Researcher: How does a binder cover exposed hydrophobic side chains when charged groups, most of them acidic, lie right beside them? That is the problem at this site on the response regulator ArlR.

The target sequence is: MTKILIVEDEQNLARFIELELEHENYDVDIEYDGKPGLEKALSNTYDLILLDLMLPNINGLEICRQIRQNQTTPIIIITAKSDTYDKVAGLDYGADDYIVKPFDIEELLARIRAMLRRQPQKNLIDIKGIIIDKDAFKVTVDGQPLDLTKTEYDLLFLLVENRNHVLQREQIITDVWGYDTEVETNVVDVYIRYLRNKLKPFGKDKCIETVRGVGYVVRQ

The starting design, an 88-residue minibinder, is: SEAALQEFKREARVLLRQIKAFRQKVERRGDNPHAVNLLRRLGDVLRDVNADEGMSVSEKFWYLNRGIKLFARIIQEDKEFLAAKAAQ

Predicted complex (target, then binder):
Amino acid sequence: MTKILIVEDEQNLARFIELELEHENYDVDIEYDGKPGLEKALSNTYDLILLDLMLPNINGLEICRQIRQNQTTPIIIITAKSDTYDKVAGLDYGADDYIVKPFDIEELLARIRAMLRRQPQKNLIDIKGIIIDKDAFKVTVDGQPLDLTKTEYDLLFLLVENRNHVLQREQIITDVWGYDTEVETNVVDVYIRYLRNKLKPFGKDKCIETVRGVGYVVRQ
Amino acid sequence: SEAALQEFKREARVLLRQIKAFRQKVERRGDNPHAVNLLRRLGDVLRDVNADEGMSVSEKFWYLNRGIKLFARIIQEDKEFLAAKAAQ
């Protein structure tokens, strides 16, 4: 779920934006103060930050600058109707867009959607020390690389992507080997054994469970 | 103006009553705590806006108009939730 941080001292506005965003299925955190807002932003766990420039105690432009030292997380500035300097300074300090109060909530939502479309998708999945990098076709377990064939990787990824959901052998065949394959369903059992053997040295082989008569599941 | 502020207060009271009634209906049903949470928080924000003596009437109406739209969307989302549940 996409996670958005709001840093805004006007409590009624922040809470109202939160409601609108949560209705759009975003996960939202609010900070009313710039210093706690900066601390949360520096955690690098958000997909987008909404930032008011006129915060008590710390300048919003300084927050922007500090985030940009180590992150590319999208920043949309929310600002009062102000001169061109504040808007230019915000962009020069690394903000990606701005919106002026009072704003149309539909415009804010559209800017958020547009900004999120431009970001590289996060492709790392972490299940209790099994880390999958989809772009690199790499898996590490407890910091050590796991050497998988493409088919083994695709099978592991499918199970992890669908964690806590039992996948039937027929579904696994379709999703890993494709439609109209001549591959028999017992090949799934062979590749599950291959995966378990490679996970066993790390004590992770039991993360893949057999549900007799049904299929396979990765559980947290 | 005083007339505009009194109009806002009348409309806010109506909306808040409608939000409360719908929230209580969904809460008694017991199957959509997400909607109950959103309705409670929307009501809280609108009550705080209503009580804010420093906020301009124009700002108050901004919240009211958006609150009406958000309330309508929450009602629609609850209808879709019930339809999906019935199809299971």

Modeller: The binder meets that surface with its second and third helices. All structures and outcomes here are computed, and none is measured.

Researcher: The first round is D48K, in binder helix 2. How does it fare?

Modeller: It is far inferior to the start by the score. D48 forms a salt bridge with target R15, and with lysine the binder has no reliable placement. The likely cause is that attraction turns into repulsion between positive charges.

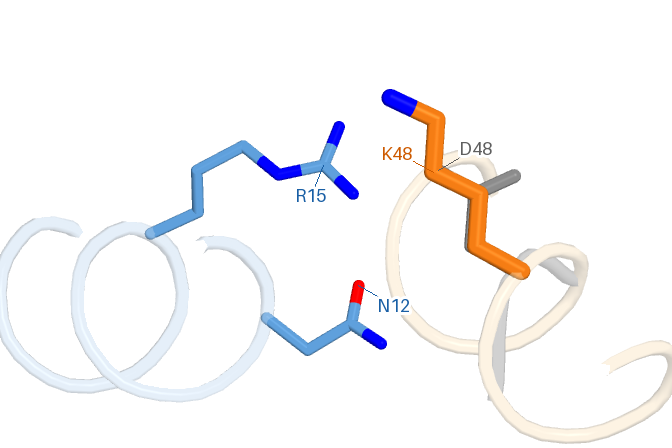
D48K is overlaid on the earlier pose near target N12 and R15, with the old side chain gray, the new one orange and target residues blue. Each close-up shows one of several predicted models, with close polar atoms joined by dashes; the description keeps to bonds found in a majority of the models.

Researcher: What about L42K, in the same helix?

Modeller: By the score, it is far inferior. L42 rests against target F16 and L19, whereas the variant yields no convincing complex. Burying a charge against those hydrophobic side chains is probably too costly.

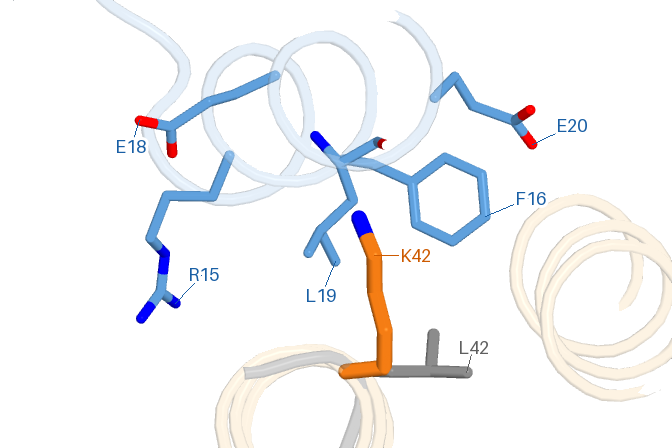
L42K is superimposed on the earlier pose, with target R15, F16, E18, L19 and E20.

Researcher: And V45Q, a turn further along?

Modeller: That swap is also far inferior by the score. V45 fits against target R15 and F16. Glutamine leaves the docking uncertain, perhaps because it is too long and polar for that space.

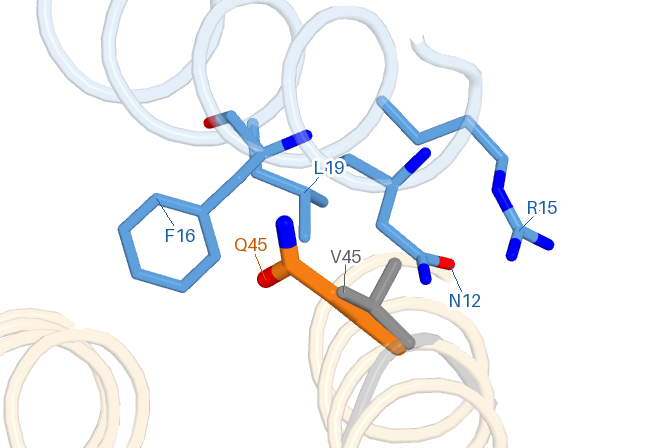
V45Q is laid over the earlier pose beside target N12, R15, F16 and L19.

Researcher: What does R73K do in helix 3?

Modeller: It is superior by the score and becomes the best design so far. R73 forms salt bridges with target E20 and E24, and both packs against and hydrogen bonds to target H23. Lysine keeps only the packing and pairs with target E106 instead. That pairing may be better placed, though the contacts alone do not explain the gain.

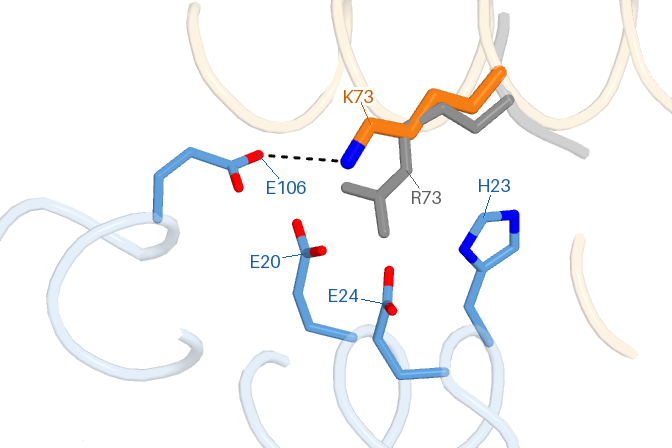
R73K is shown with target E20, H23, E24 and E106.

Researcher: With K73 carried forward, how does E59S in helix 3 compare?

Modeller: It is about level by the score, so E59 stays. The glutamate lies near the like charge of target E10, while serine makes no lasting contact. That apparent repulsion seems to cost little.

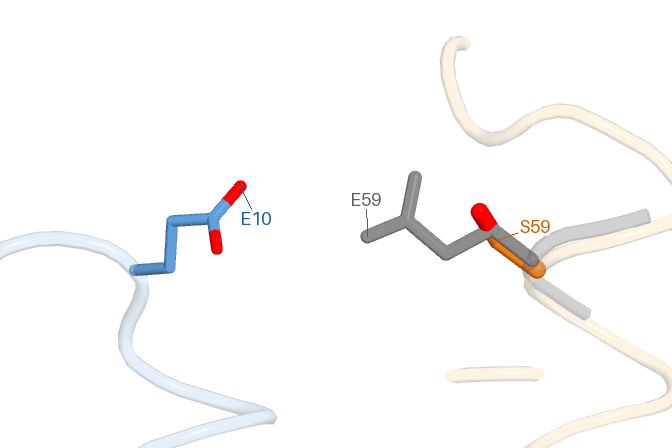
E59S appears alongside target E10.

Researcher: What happens with K73E?

Modeller: The result is inferior by the score. Either side chain lies against target H23, but glutamate puts a negative charge near target E106, where lysine makes a salt bridge. This suggests that the charge matters beyond the packing.

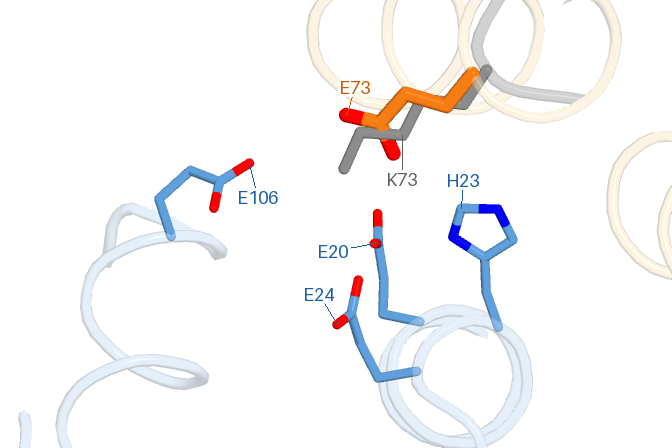
K73E is drawn among target E20, H23, E24 and E106.

Researcher: How about Y63F, in helix 3?

Modeller: The score is essentially unchanged, and tyrosine stays. Both rings contact target N12, L13 and F16. Phenylalanine gives up the hydrogen bond to the target's L13 backbone, and binder W62 loses its contact with F16. The hydroxyl therefore looks dispensable.

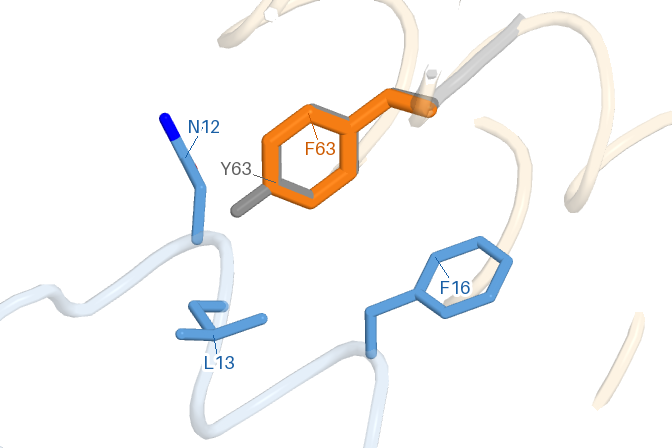
Y63F is shown against target N12, L13 and F16.

Researcher: And L42P, back in helix 2?

Modeller: This round is far inferior by the score, with no dependable pose. Proline probably cannot replace leucine's packing against target F16 and L19. It also lacks the backbone amide hydrogen that helps hold a helix together.

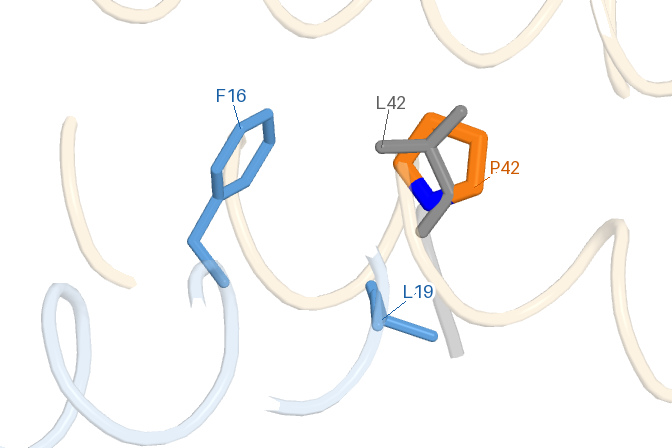
L42P is overlaid on the earlier pose next to target F16 and L19.

Researcher: Where does Y63H land?

Modeller: Far inferior by the score. Tyrosine covers target N12, L13 and F16, but with histidine no clear arrangement emerges. A smaller, more polar ring seems a poor match for this patch, even though it is aromatic.

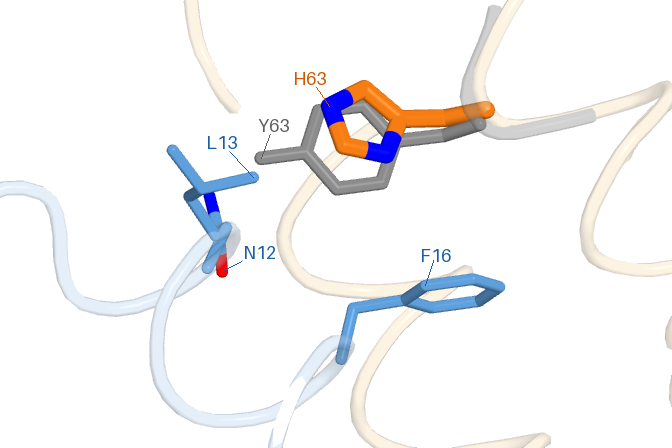
Y63H is placed on the earlier pose with target N12, L13 and F16.

Researcher: What comes of R66N, in helix 3?

Modeller: It is far superior by the score and joins K73 in the best design so far. R66 lies against target F16 and I105, and both packs and forms salt bridges with target E20 and E106. Asparagine retains just the F16 and I105 contacts. Meanwhile, binder K73 gains a salt bridge to E20, and binder L38 settles against target H23. The bulky arginine may have been competing with K73 for the same acids.

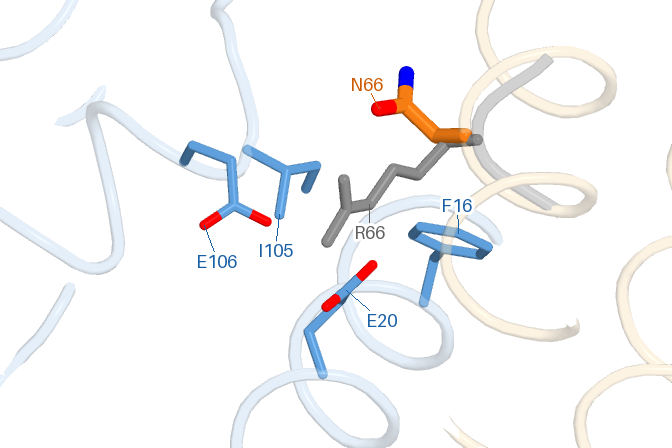
R66N is shown with target F16, E20, I105 and E106.

Researcher: On that background, what does R41G do in helix 2?

Modeller: By the score, the swap is far inferior. R41 pairs with target E18 and E22 and leans on L19, while glycine only grazes target R15 and L19. Binder D48 also loses its salt bridge to R15. These losses probably account for the drop, and glycine may loosen the helix too.

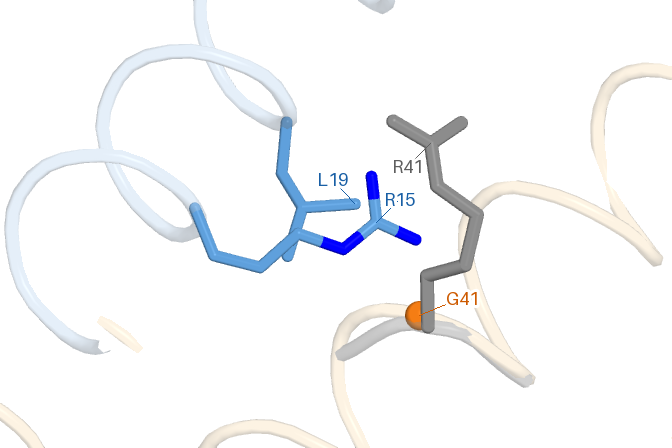
R41G is shown near target R15 and L19, with the old binder laid onto the new pose.

Researcher: And L38V, a turn earlier?

Modeller: It roughly ties by the score, so leucine remains. L38 reaches target H23, whereas the shorter valine only brushes target L19. Binder E77 also loses its hydrogen bond to H23. Those contacts appear to contribute little.

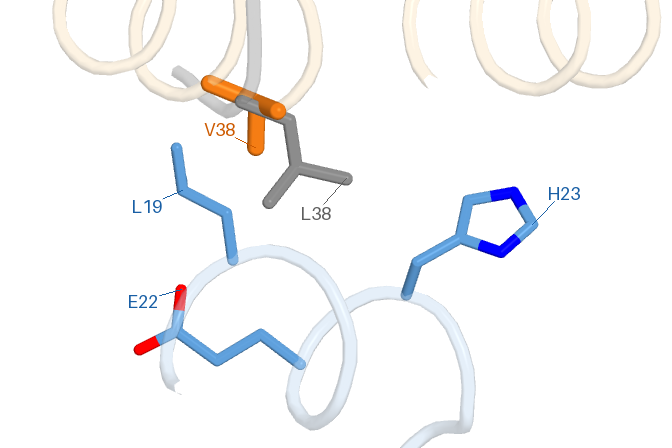
L38V appears with target L19, E22 and H23.

Researcher: How does Y63L compare?

Modeller: It is inferior by the score. Leucine still touches target L13 and F16 but loses tyrosine's packing on N12 and its backbone hydrogen bond. The binder shifts, so its L42 and W62 leave target F16 and its V49 leaves target N12. New hydrogen bonds from binder D48 and D52 to N12 apparently do not compensate.

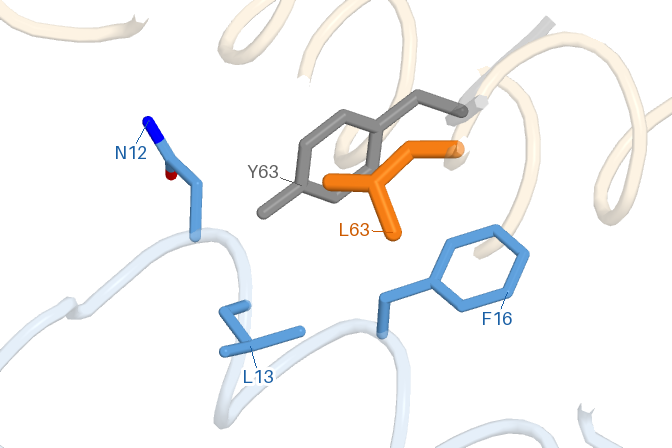
Y63L is drawn beside target N12, L13 and F16.

Researcher: What about L70K, in helix 3?

Modeller: That variant is far inferior by the score. L70 nestles among target F16, L19, E20 and H23, and with lysine the complex is no longer confidently predicted. Even with an acid nearby, this spot seems to need a hydrophobic side chain.

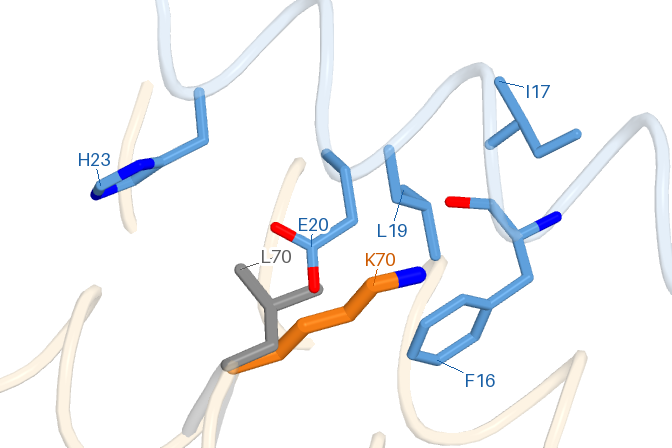
L70K is superimposed on the earlier pose among target F16, I17, L19, E20 and H23.

Researcher: And Y63S?

Modeller: It comes out far inferior by the score, with no trustworthy placement. Serine has a hydroxyl but presumably cannot span target N12, L13 and F16 as tyrosine does. Taken together, the swaps here point to a large, mostly nonpolar ring.

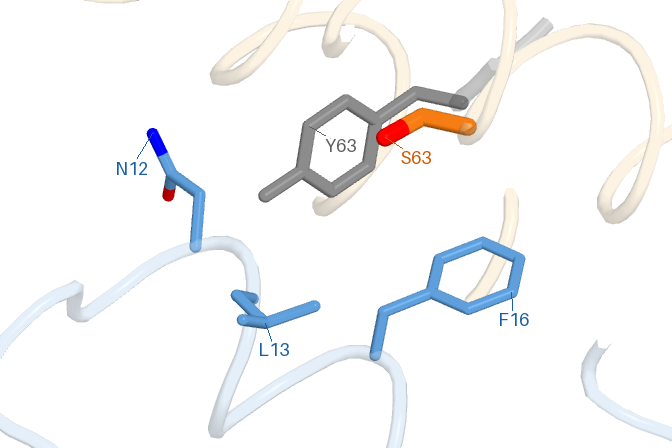
Y63S is laid over the earlier pose near target N12, L13 and F16.

Researcher: Which design is best overall?

Modeller: The one carrying R66N+R73K, which is far superior to the start by the score and has a confidently predicted interface. Its sequence is: SEAALQEFKREARVLLRQIKAFRQKVERRGDNPHAVNLLRRLGDVLRDVNADEGMSVSEKFWYLNNGIKLFAKIIQEDKEFLAAKAAQ

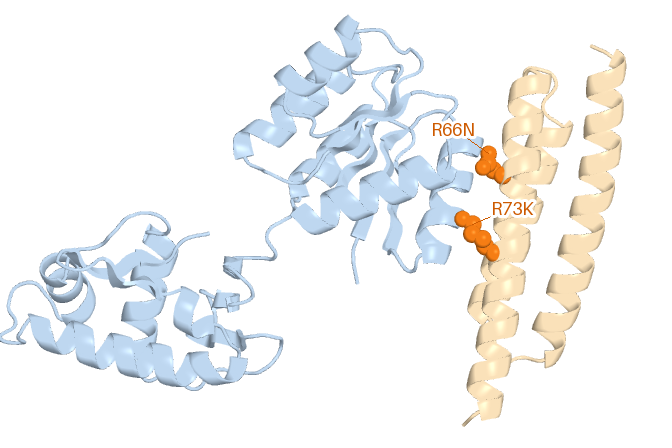
The whole final complex shows the target in pale blue and the binder in pale orange, with the R66N+R73K side chains as orange spheres.

Researcher: So what does this target want from a binder?

Modeller: The predictions favor hydrophobic cover over target L13, F16 and L19, supplied by leucines at binder positions 42 and 70 and tyrosine or phenylalanine at 63, with a compact valine alongside at 45. Binder W62 also packs there, although no swap tests it.

Around that center, they favor matched charges: binder R41 with target E18 and E22, binder D48 with target R15, and binder K73 with target E20 and E106. Salt bridges are not always an advantage, since neutral asparagine outranks arginine at binder position 66. Binder positions 38 and 59 tolerate the swaps tried.

For predicted binding, avoid charged or strongly polar replacements at binder positions 42, 45, 63 and 70, loss of the ring at 63, reversed charges at 48 and 73, and glycine at 41 or proline at 42.